Student: How does a binder grip a site where acidic and polar groups, which need partners when buried, sit among greasy side chains? The target is a DUF600 family protein from Sphingomonas.

Target sequence: MMDFTEAQAQVVRTVAASADVGPWRRLLANVEILEHADDFQVDYICLAVVAGGDDLETRQFQLSDDAQKAVTAFYRQRRDDADETIGGFELAIDPDGRFRFDIDHGEPKRINGVWDEAREGRLDNYLEHYKAELAAHR

Starting minibinder: QFLFSKDFTLDSIDEVIEEMENMGKEERIEFLKEVVKALYRAPIDEFEKRIILNNLVRAISQYFNFSFSELFKVVKEAIEEVENQ

The predicted pose of the binder on its target:
């Protein structure tokens, strides 16, 4: 049985390895997880912030099979060992290895057909959010 | 034509993308509506419809100039049309 630290690290490593986008400034994985009958479904929207021409841009990337397995292992461990249900999480990774999980313990939204302009708009406008984050940090 | 004439699977998404490559943006929106209606009329279980739908939206966003907000709005409208019949 994998402990929480190892499960999180494996998610971070496999998500970062999935990003075949060249040099990047930030990876974002917005992940939802649904357990249904005999299966786990991992729904994701993953963005990389990269240098493009004169400015930054975002590029989508796909999660590998290894990344999706790491996500389900993380989910299962939290359910089995901490009696917690996870609807999803947002993971931000920086090139220096720093990362941040923002875990949602409610029901998954997007995979259940609950689409919210604020949530989807955040993904659509992620570059603006990233730039604002940089400006606040100095 | 879209009723029960085609098995929807995850493999169908590639076919949808290929069809859309030859369209303009408004034509793609109308085609997406028809694809979603066909998916929701198909004799497959609700969980699988949701999986196919979310993968379809992600693929379209990756390949074409659509925001996620635009795509989900179109999808919601298409589903409502089927449900109101």
């Amino acid at each position: 049985m994998m402990d929480f630290t190892e499960a999180q690290a494996q998610v971070v490593r496999t998500v970062a390895a999935s990003a075949d986008v060249g040099p990047w400034r930030r990876l974002l994985a917005n992940v939802e997880i649904l357990e249904h009958a005999d299966d786990f479904q991992v729904d994701y929207i993953c963005l990389a912030v990269v240098a493009g021409g004169d400015d930054l841009e975002t590029r989508q990337f796909q999660l590998s099979d290894d990344a999706q397995k790491a996500v389900t292992a993380f989910y299962r461990q939290r359910r089995d060992d901490a009696d917690e249900t996870i609807g999803g999480f947002e993971l931000a990774i920086d090139p220096d290895g720093r990362f941040r999980f923002d875990i949602d313990h409610g029901e998954p939204k997007r995979i259940n057909g609950v689409w919210d302009e604020a949530r989807e708009g955040r993904l659509d406008n992620y570059l603006e959010h990233y730039k604002a984050e940089l400006a606040a940090h100095r | 034509q879209f009723l029960f004439s085609k098995d929807f699977t995850l493999d169908s998404i590639d076919e949808v993308i290929e069809e859309m490559e030859n369209m303009g943006k408004e034509e793609r929106i109308e085609f997406l509506k028809e694809v979603v209606k066909a998916l929701y009329r198909a004799p497959i279980d609700e969980f699988e419809k949701r999986i196919i739908l979310n993968n379809l939206v992600r693929a379209i966003s990756q390949y074409f100039n659509f925001s996620f907000s635009e795509l989900f709005k179109v999808v919601k409208e298409a589903i409502e049309e089927v449900e109101n019949q």

Tutor: It has to combine hydrogen bonds with nonpolar contact. The binder's third helix lies across the target's strands and reaches the loop carrying Arg110 and Trp115, while its fourth helix runs from target Asp124 to that tryptophan. Every structure and binding change here is a computational prediction, not an observation. Each trial is compared with the reference, the best design so far, and its mutations are kept only if it improves on it.

Student: Do R50S and I51Q cost us anything in binding?

Tutor: Yes, predicted binding drops. Binder Arg50 touches and hydrogen-bonds to target Asn112, whereas the short serine bonds to the backbone of target Ile111. Position 51 meets target Gln41 either way. Losing the asparagine contact may matter, but neither mutation is tested alone.

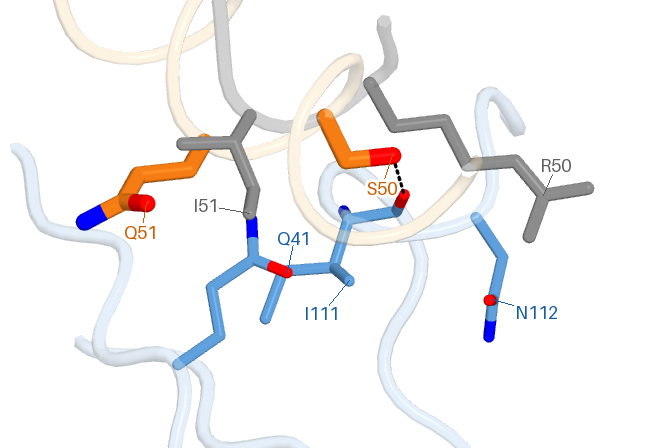
R50S and I51Q near target Gln41, Ile111 and Asn112, with old side chains gray, new ones orange and target residues blue. Only one of the repeated predictions is pictured each time, with dashes for its possible hydrogen bonds; the discussion ignores those that don't recur across predictions.

Student: Verdict on R50I with S69R?

Tutor: Detrimental, by prediction. Binder Ile50 trades target Asn112 for Ile111. Binder Arg69 keeps the backbone hydrogen bond to target Asp124 but loses the one from serine's hydroxyl, so an opposite charge is no guarantee of pairing.

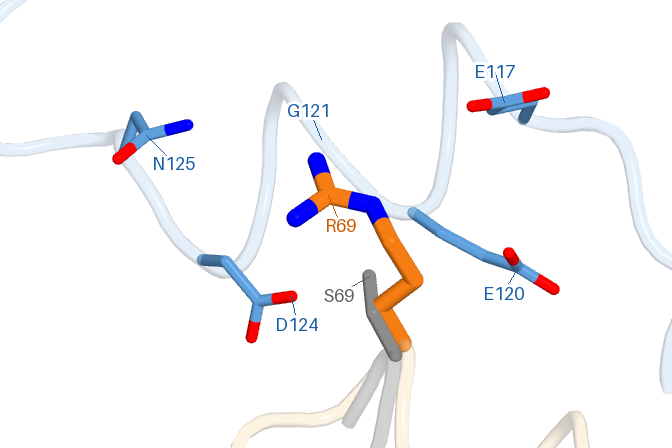
S69R near target Glu117, Glu120 and Asp124.

Student: Do F47L and R58Q strengthen or weaken the complex?

Tutor: They weaken it greatly in the model, leaving no reliable placement. Binder Phe47 normally rests against target Leu34, His36 and Gln41, and binder Arg58 bonds to the backbone of target Tyr44. The smaller replacements may fall short of those partners.

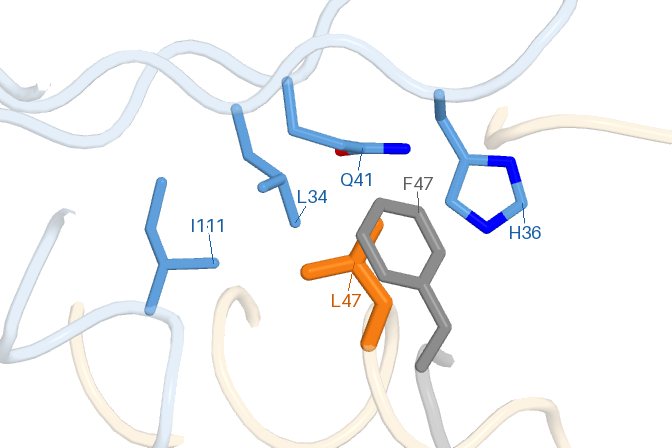
F47L near target Leu34, His36 and Gln41.

Student: Is there a cost to N54Y, S67Y, F68E and S69R together?

Tutor: Yes, a large predicted loss, and the new contacts are uncertain. In the reference, binder Asn54 bonds to the backbone of target Arg110, and binder residues 67 to 69 gather around target Asp124. Putting glutamate beside that aspartate could be repulsive, though any of these mutations might contribute.

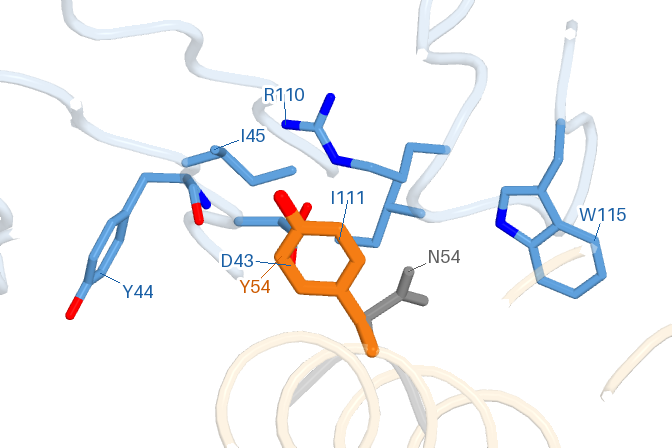
N54Y laid onto the reference pose, near target Asp43, Arg110 and Trp115.

Student: Your verdict on F47N and S69Y?

Tutor: Computed to be detrimental. Binder Asn47 hydrogen-bonds to target His36 but gives up Leu34 and Gln41. Binder Tyr69 reaches target Asp116, Glu117 and Glu120 while losing the side-chain bond to Asp124. The new contacts apparently don't repay the old.

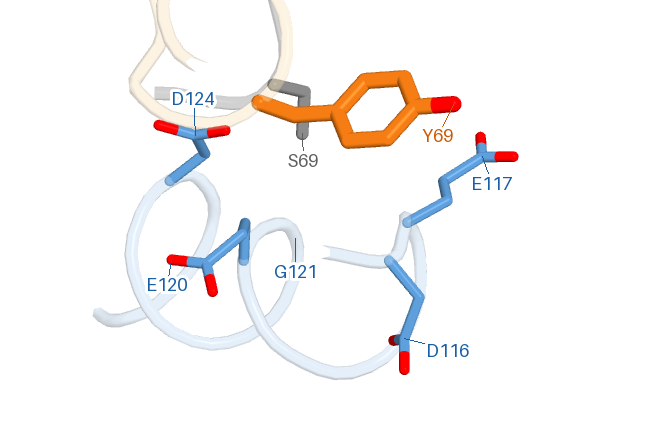
S69Y near target Asp116, Glu117, Glu120 and Asp124.

Student: Does R50Y strengthen or weaken the complex?

Tutor: It strengthens the modelled complex and enters the reference. Where arginine engages target Asn112, tyrosine spreads across Ile111, Asn112, Gly113 and Trp115. A flat ring probably suits this loop, where glycine leaves the backbone accessible. Binder Asn54 also gains a hydrogen bond to target Trp115, and binder Ser69 one to the backbone of target Gly121.

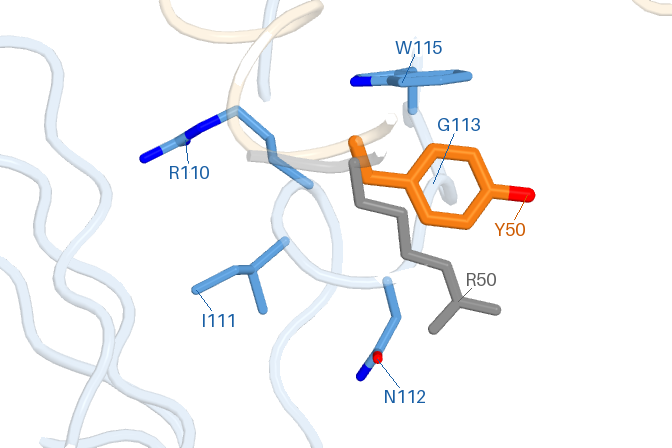
R50Y near target Ile111, Asn112, Gly113 and Trp115.

Student: Does F68N cost us binding?

Tutor: Yes, predicted binding falls sharply, with no dependable pose. Binder Phe68 lies against target Ile45, Gln60 and Asp124. Asparagine could still offer the backbone hydrogen bond to that aspartate, so the missing hydrophobic ring is the likely cause.

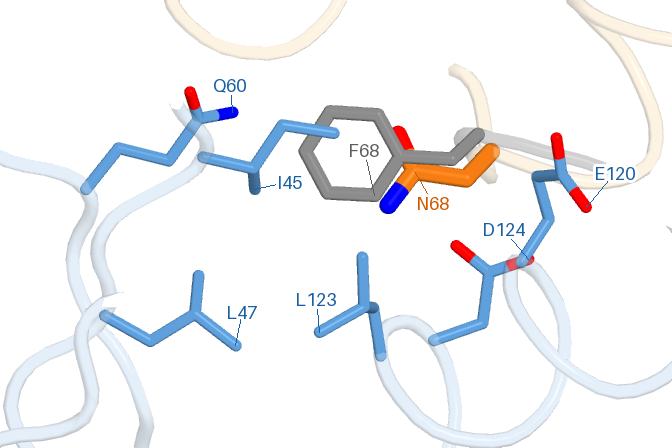
F68N laid onto the reference pose, near target Ile45, Gln60 and Asp124.

Student: What is the verdict on N54Q, R58L, S67N and I79V?

Tutor: Strongly detrimental in the prediction, which settles on no clear arrangement. Leucine cannot reproduce binder Arg58's hydrogen bonds to target Tyr44 and Gln62, and glutamine may be too long for binder Asn54's niche. The individual effects can't be separated.

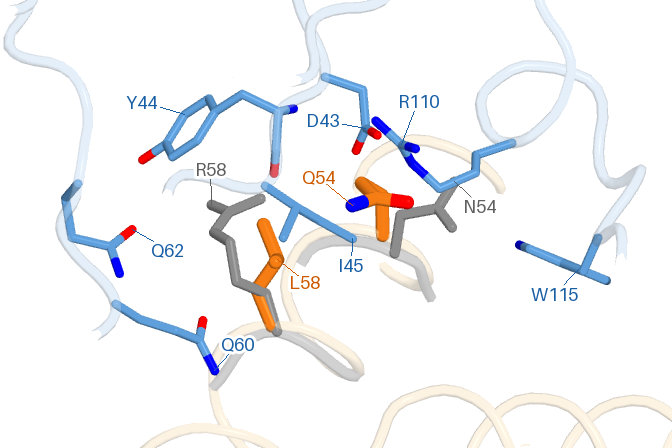
N54Q and R58L laid onto the reference pose, near target Asp43, Tyr44 and Arg110.

Student: Is the complex stronger or weaker with Y50W and I79L?

Tutor: Much weaker, as computed. Binder Trp50 keeps target Asn112, Gly113 and Trp115 but loses Ile111, while binder Leu79 still touches target Trp115. Other binder residues lose contacts with target Asp43, Gln60 and Asp124. The bulkier ring might shift the binder, but the contacts hardly explain so large a drop.

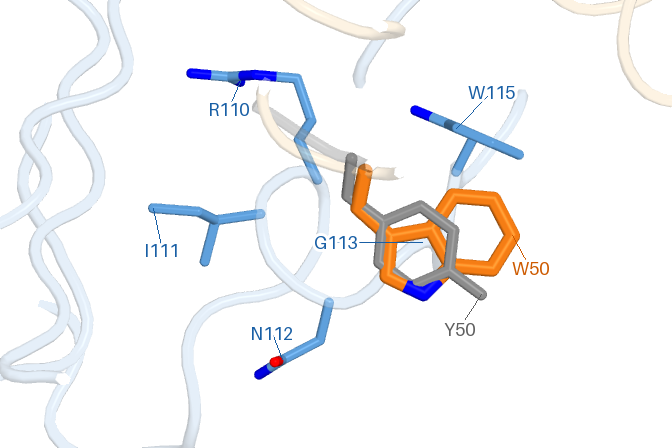
Y50W near target Ile111, Asn112 and Trp115.

Student: Do we lose anything with L53A, R58I, S69R and K76F?

Tutor: Yes, a great deal of predicted binding, and no trustworthy pose emerges. The side-chain hydrogen bonds of binder Arg58 and Ser69 are plausible casualties. Binder Lys76 also lies on target Trp115, which binder Leu53 only grazes.

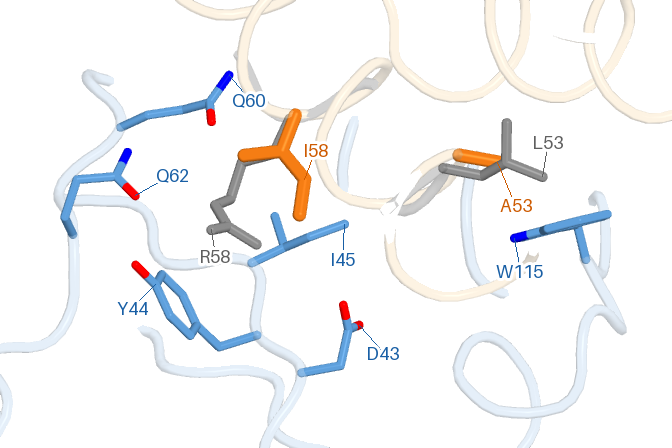
R58I and L53A laid onto the reference pose, near target Tyr44, Gln62 and Trp115.

Student: Verdict on Y50W, I51K, S69R and F72W?

Tutor: Severely detrimental in the model, with the docking unresolved. Binder Tyr50 and Phe72 both border target Trp115, so enlarging both may crowd it. The new positive charges near target Gln41 and Asp124 could also contribute.

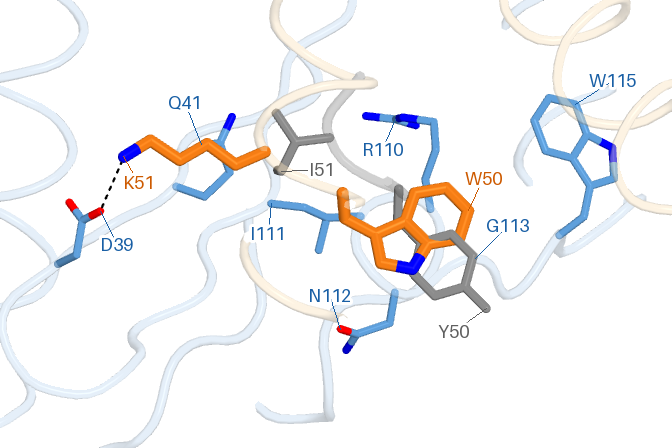
Y50W and I51K near target Gln41, Asn112 and Trp115.

Student: Do F47T, Q62H, F72M and V75Y strengthen or weaken binding?

Tutor: They are predicted to weaken it greatly, and give no reliable contacts to inspect. The binder loses the ring facing target Leu34 and His36, and the ring facing target Arg110, Trp115 and Glu120. Those are reasonable suspects, without clearing the other mutations.

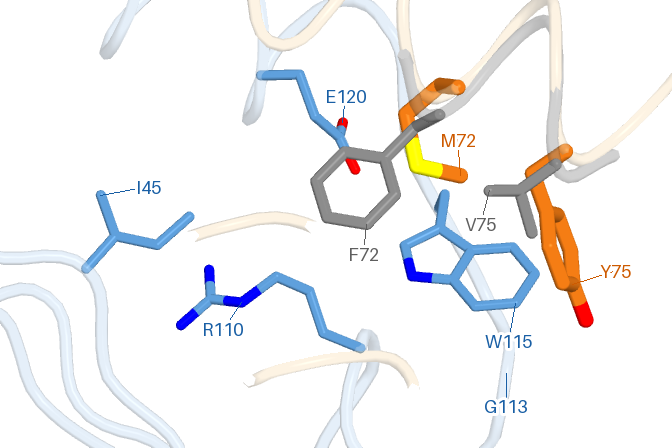
F72M and V75Y laid onto the reference pose, near target Arg110, Trp115 and Glu120.

Student: Does F72L alone cost anything?

Tutor: Yes, the computed loss is large, and the binder's placement becomes doubtful. Leucine is still greasy, so hydrophobicity seems insufficient. Binder Phe72 probably needs its broad, flat face to span target Arg110, Trp115 and Glu120.

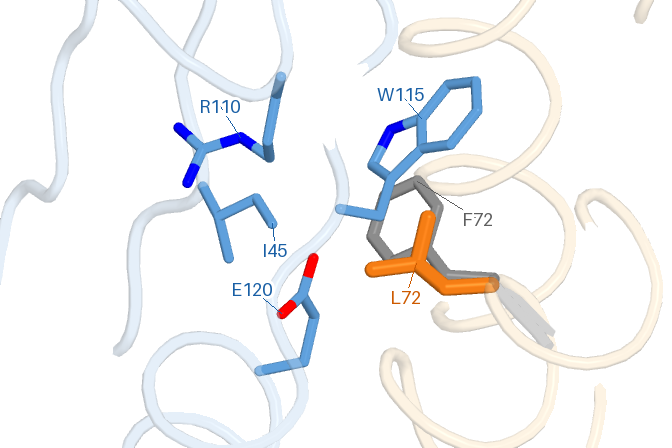
F72L laid onto the reference pose, near target Arg110, Trp115 and Glu120.

Student: And the verdict on R58Y?

Tutor: Highly detrimental by prediction, with no convincing pose. Binder Arg58 bonds to target Tyr44 and Gln62 and places positive charge near target Asp43. A rigid, neutral ring presumably cannot do the same job.

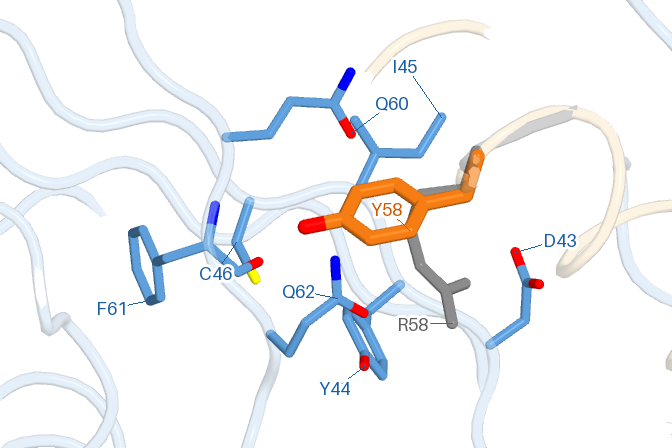
R58Y laid onto the reference pose, near target Asp43, Tyr44 and Gln62.

Student: Does N54L strengthen or weaken the complex?

Tutor: It weakens the predicted complex greatly. Leucine still touches target Asp43 and Arg110, and adds Ile111, but asparagine's hydrogen bonds to the target's Arg110 backbone and Trp115 disappear. Since the side chains are similar in size, this points to the amide's polar bonds.

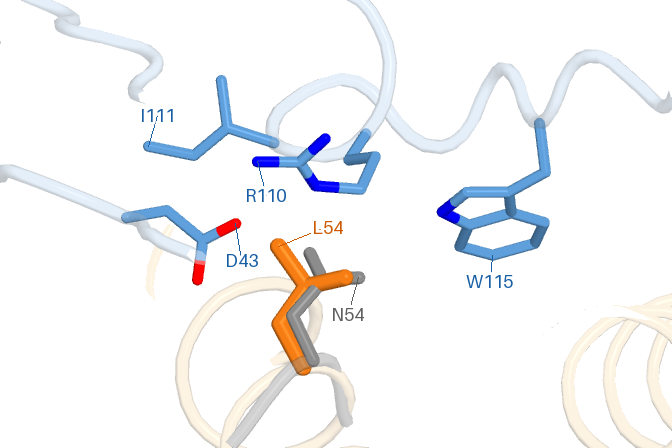
N54L near target Asp43, Arg110, Ile111 and Trp115.

Student: Do D45E and S67K cost us binding?

Tutor: No, predicted binding improves, and both join the reference. In the binder's loop, Asp45 has no steady partner, while the longer Glu45 hydrogen-bonds to target His36. Binder Lys67 touches target Asp124 as serine does, perhaps adding favorable charge. Either mutation could supply the gain.

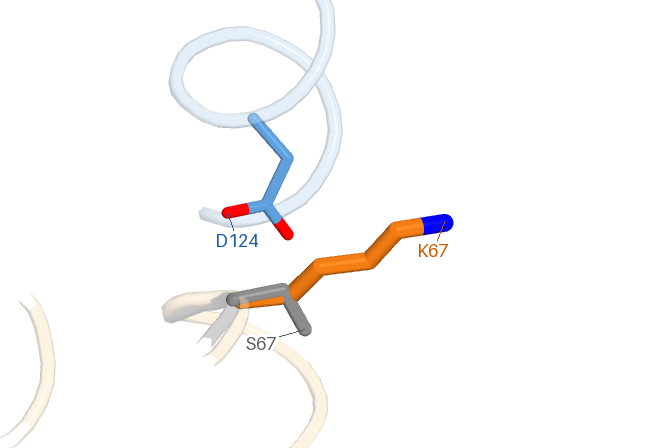
S67K near target Asp124.

Student: Verdict on E45D, N54Y, F68Y and V75F?

Tutor: Very detrimental, as modelled, and the binding geometry is unclear. The set shortens the side chain that reaches target His36, removes binder Asn54's amide, adds a hydroxyl near target Ile45 and adds bulk beside target Trp115. No single cause is isolated.

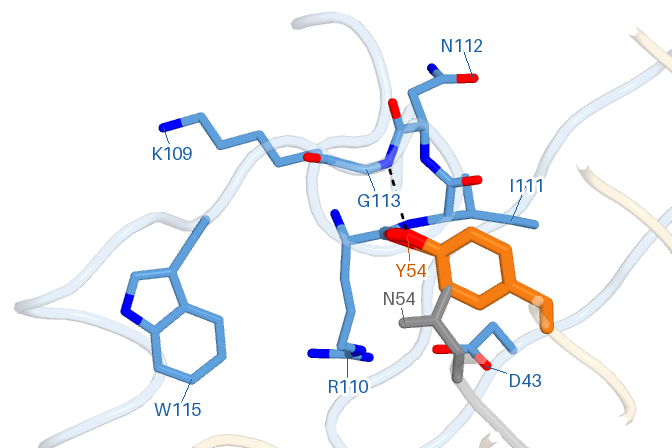
N54Y near target Asp43, Arg110 and Trp115.

Student: Do E46L, Q62M, S69T and V74T strengthen or weaken the complex?

Tutor: They strengthen it in the prediction, and all are kept. Binder Thr69 preserves serine's hydroxyl and its bonds to target Asp124. Binder Met62 lies against target Gln60 and Gln62, giving up a hydrogen bond to the latter. Binder positions 46 and 74 have no steady target contact before or after. The contacts don't explain this gain.

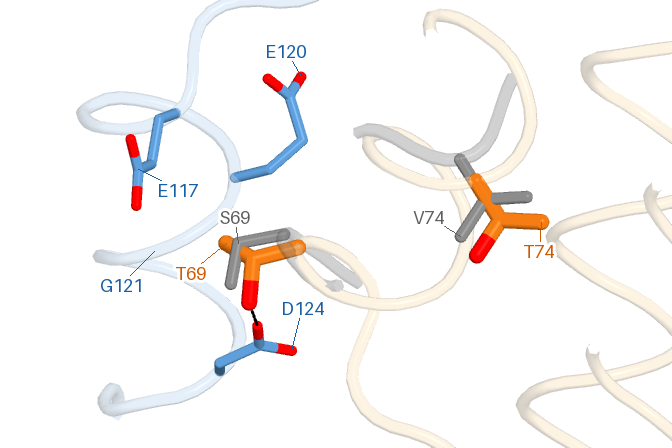
S69T and V74T, with target Glu120, Gly121 and Asp124.

Student: Which design is best overall?

Tutor: The one carrying D45E, E46L, R50Y, Q62M, S67K, S69T and V74T. It is predicted to bind far better than the start, with a confidently modelled interface.

Final sequence: QFLFSKDFTLDSIDEVIEEMENMGKEERIEFLKEVVKALYRAPIELFEKYIILNNLVRAISMYFNFKFTELFKTVKEAIEEVENQ

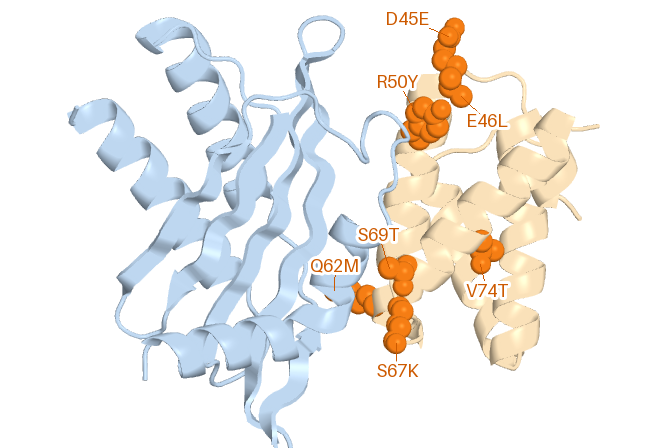
The final complex, with the target pale blue, the binder pale orange and side chains that differ from the start as orange spheres.

Student: So what does this target want from a binder?

Tutor: The predictions favor well-fitted aromatic rings: Tyr50 on the target loop from Asn112 to Trp115, Phe68 against target Ile45, and Phe72 beside target Arg110 and Trp115. Among these they favor specific polar groups: Asn54 bonding to the target's Arg110 backbone and Trp115, and Arg58, which in the final model forms a salt bridge with target Asp43. Binder Phe47, a small hydroxyl at 69, and Glu45 with Lys67 also look useful, though that evidence comes only from combined mutations.

They disfavor replacing the binder's rings at 68 or 72 with smaller side chains, making 54 greasy, or giving up the arginine at 58. Extra bulk is no safe route either: every variant with tryptophan at 50, or arginine or tyrosine at 69, is predicted to bind worse, although each carries other mutations too.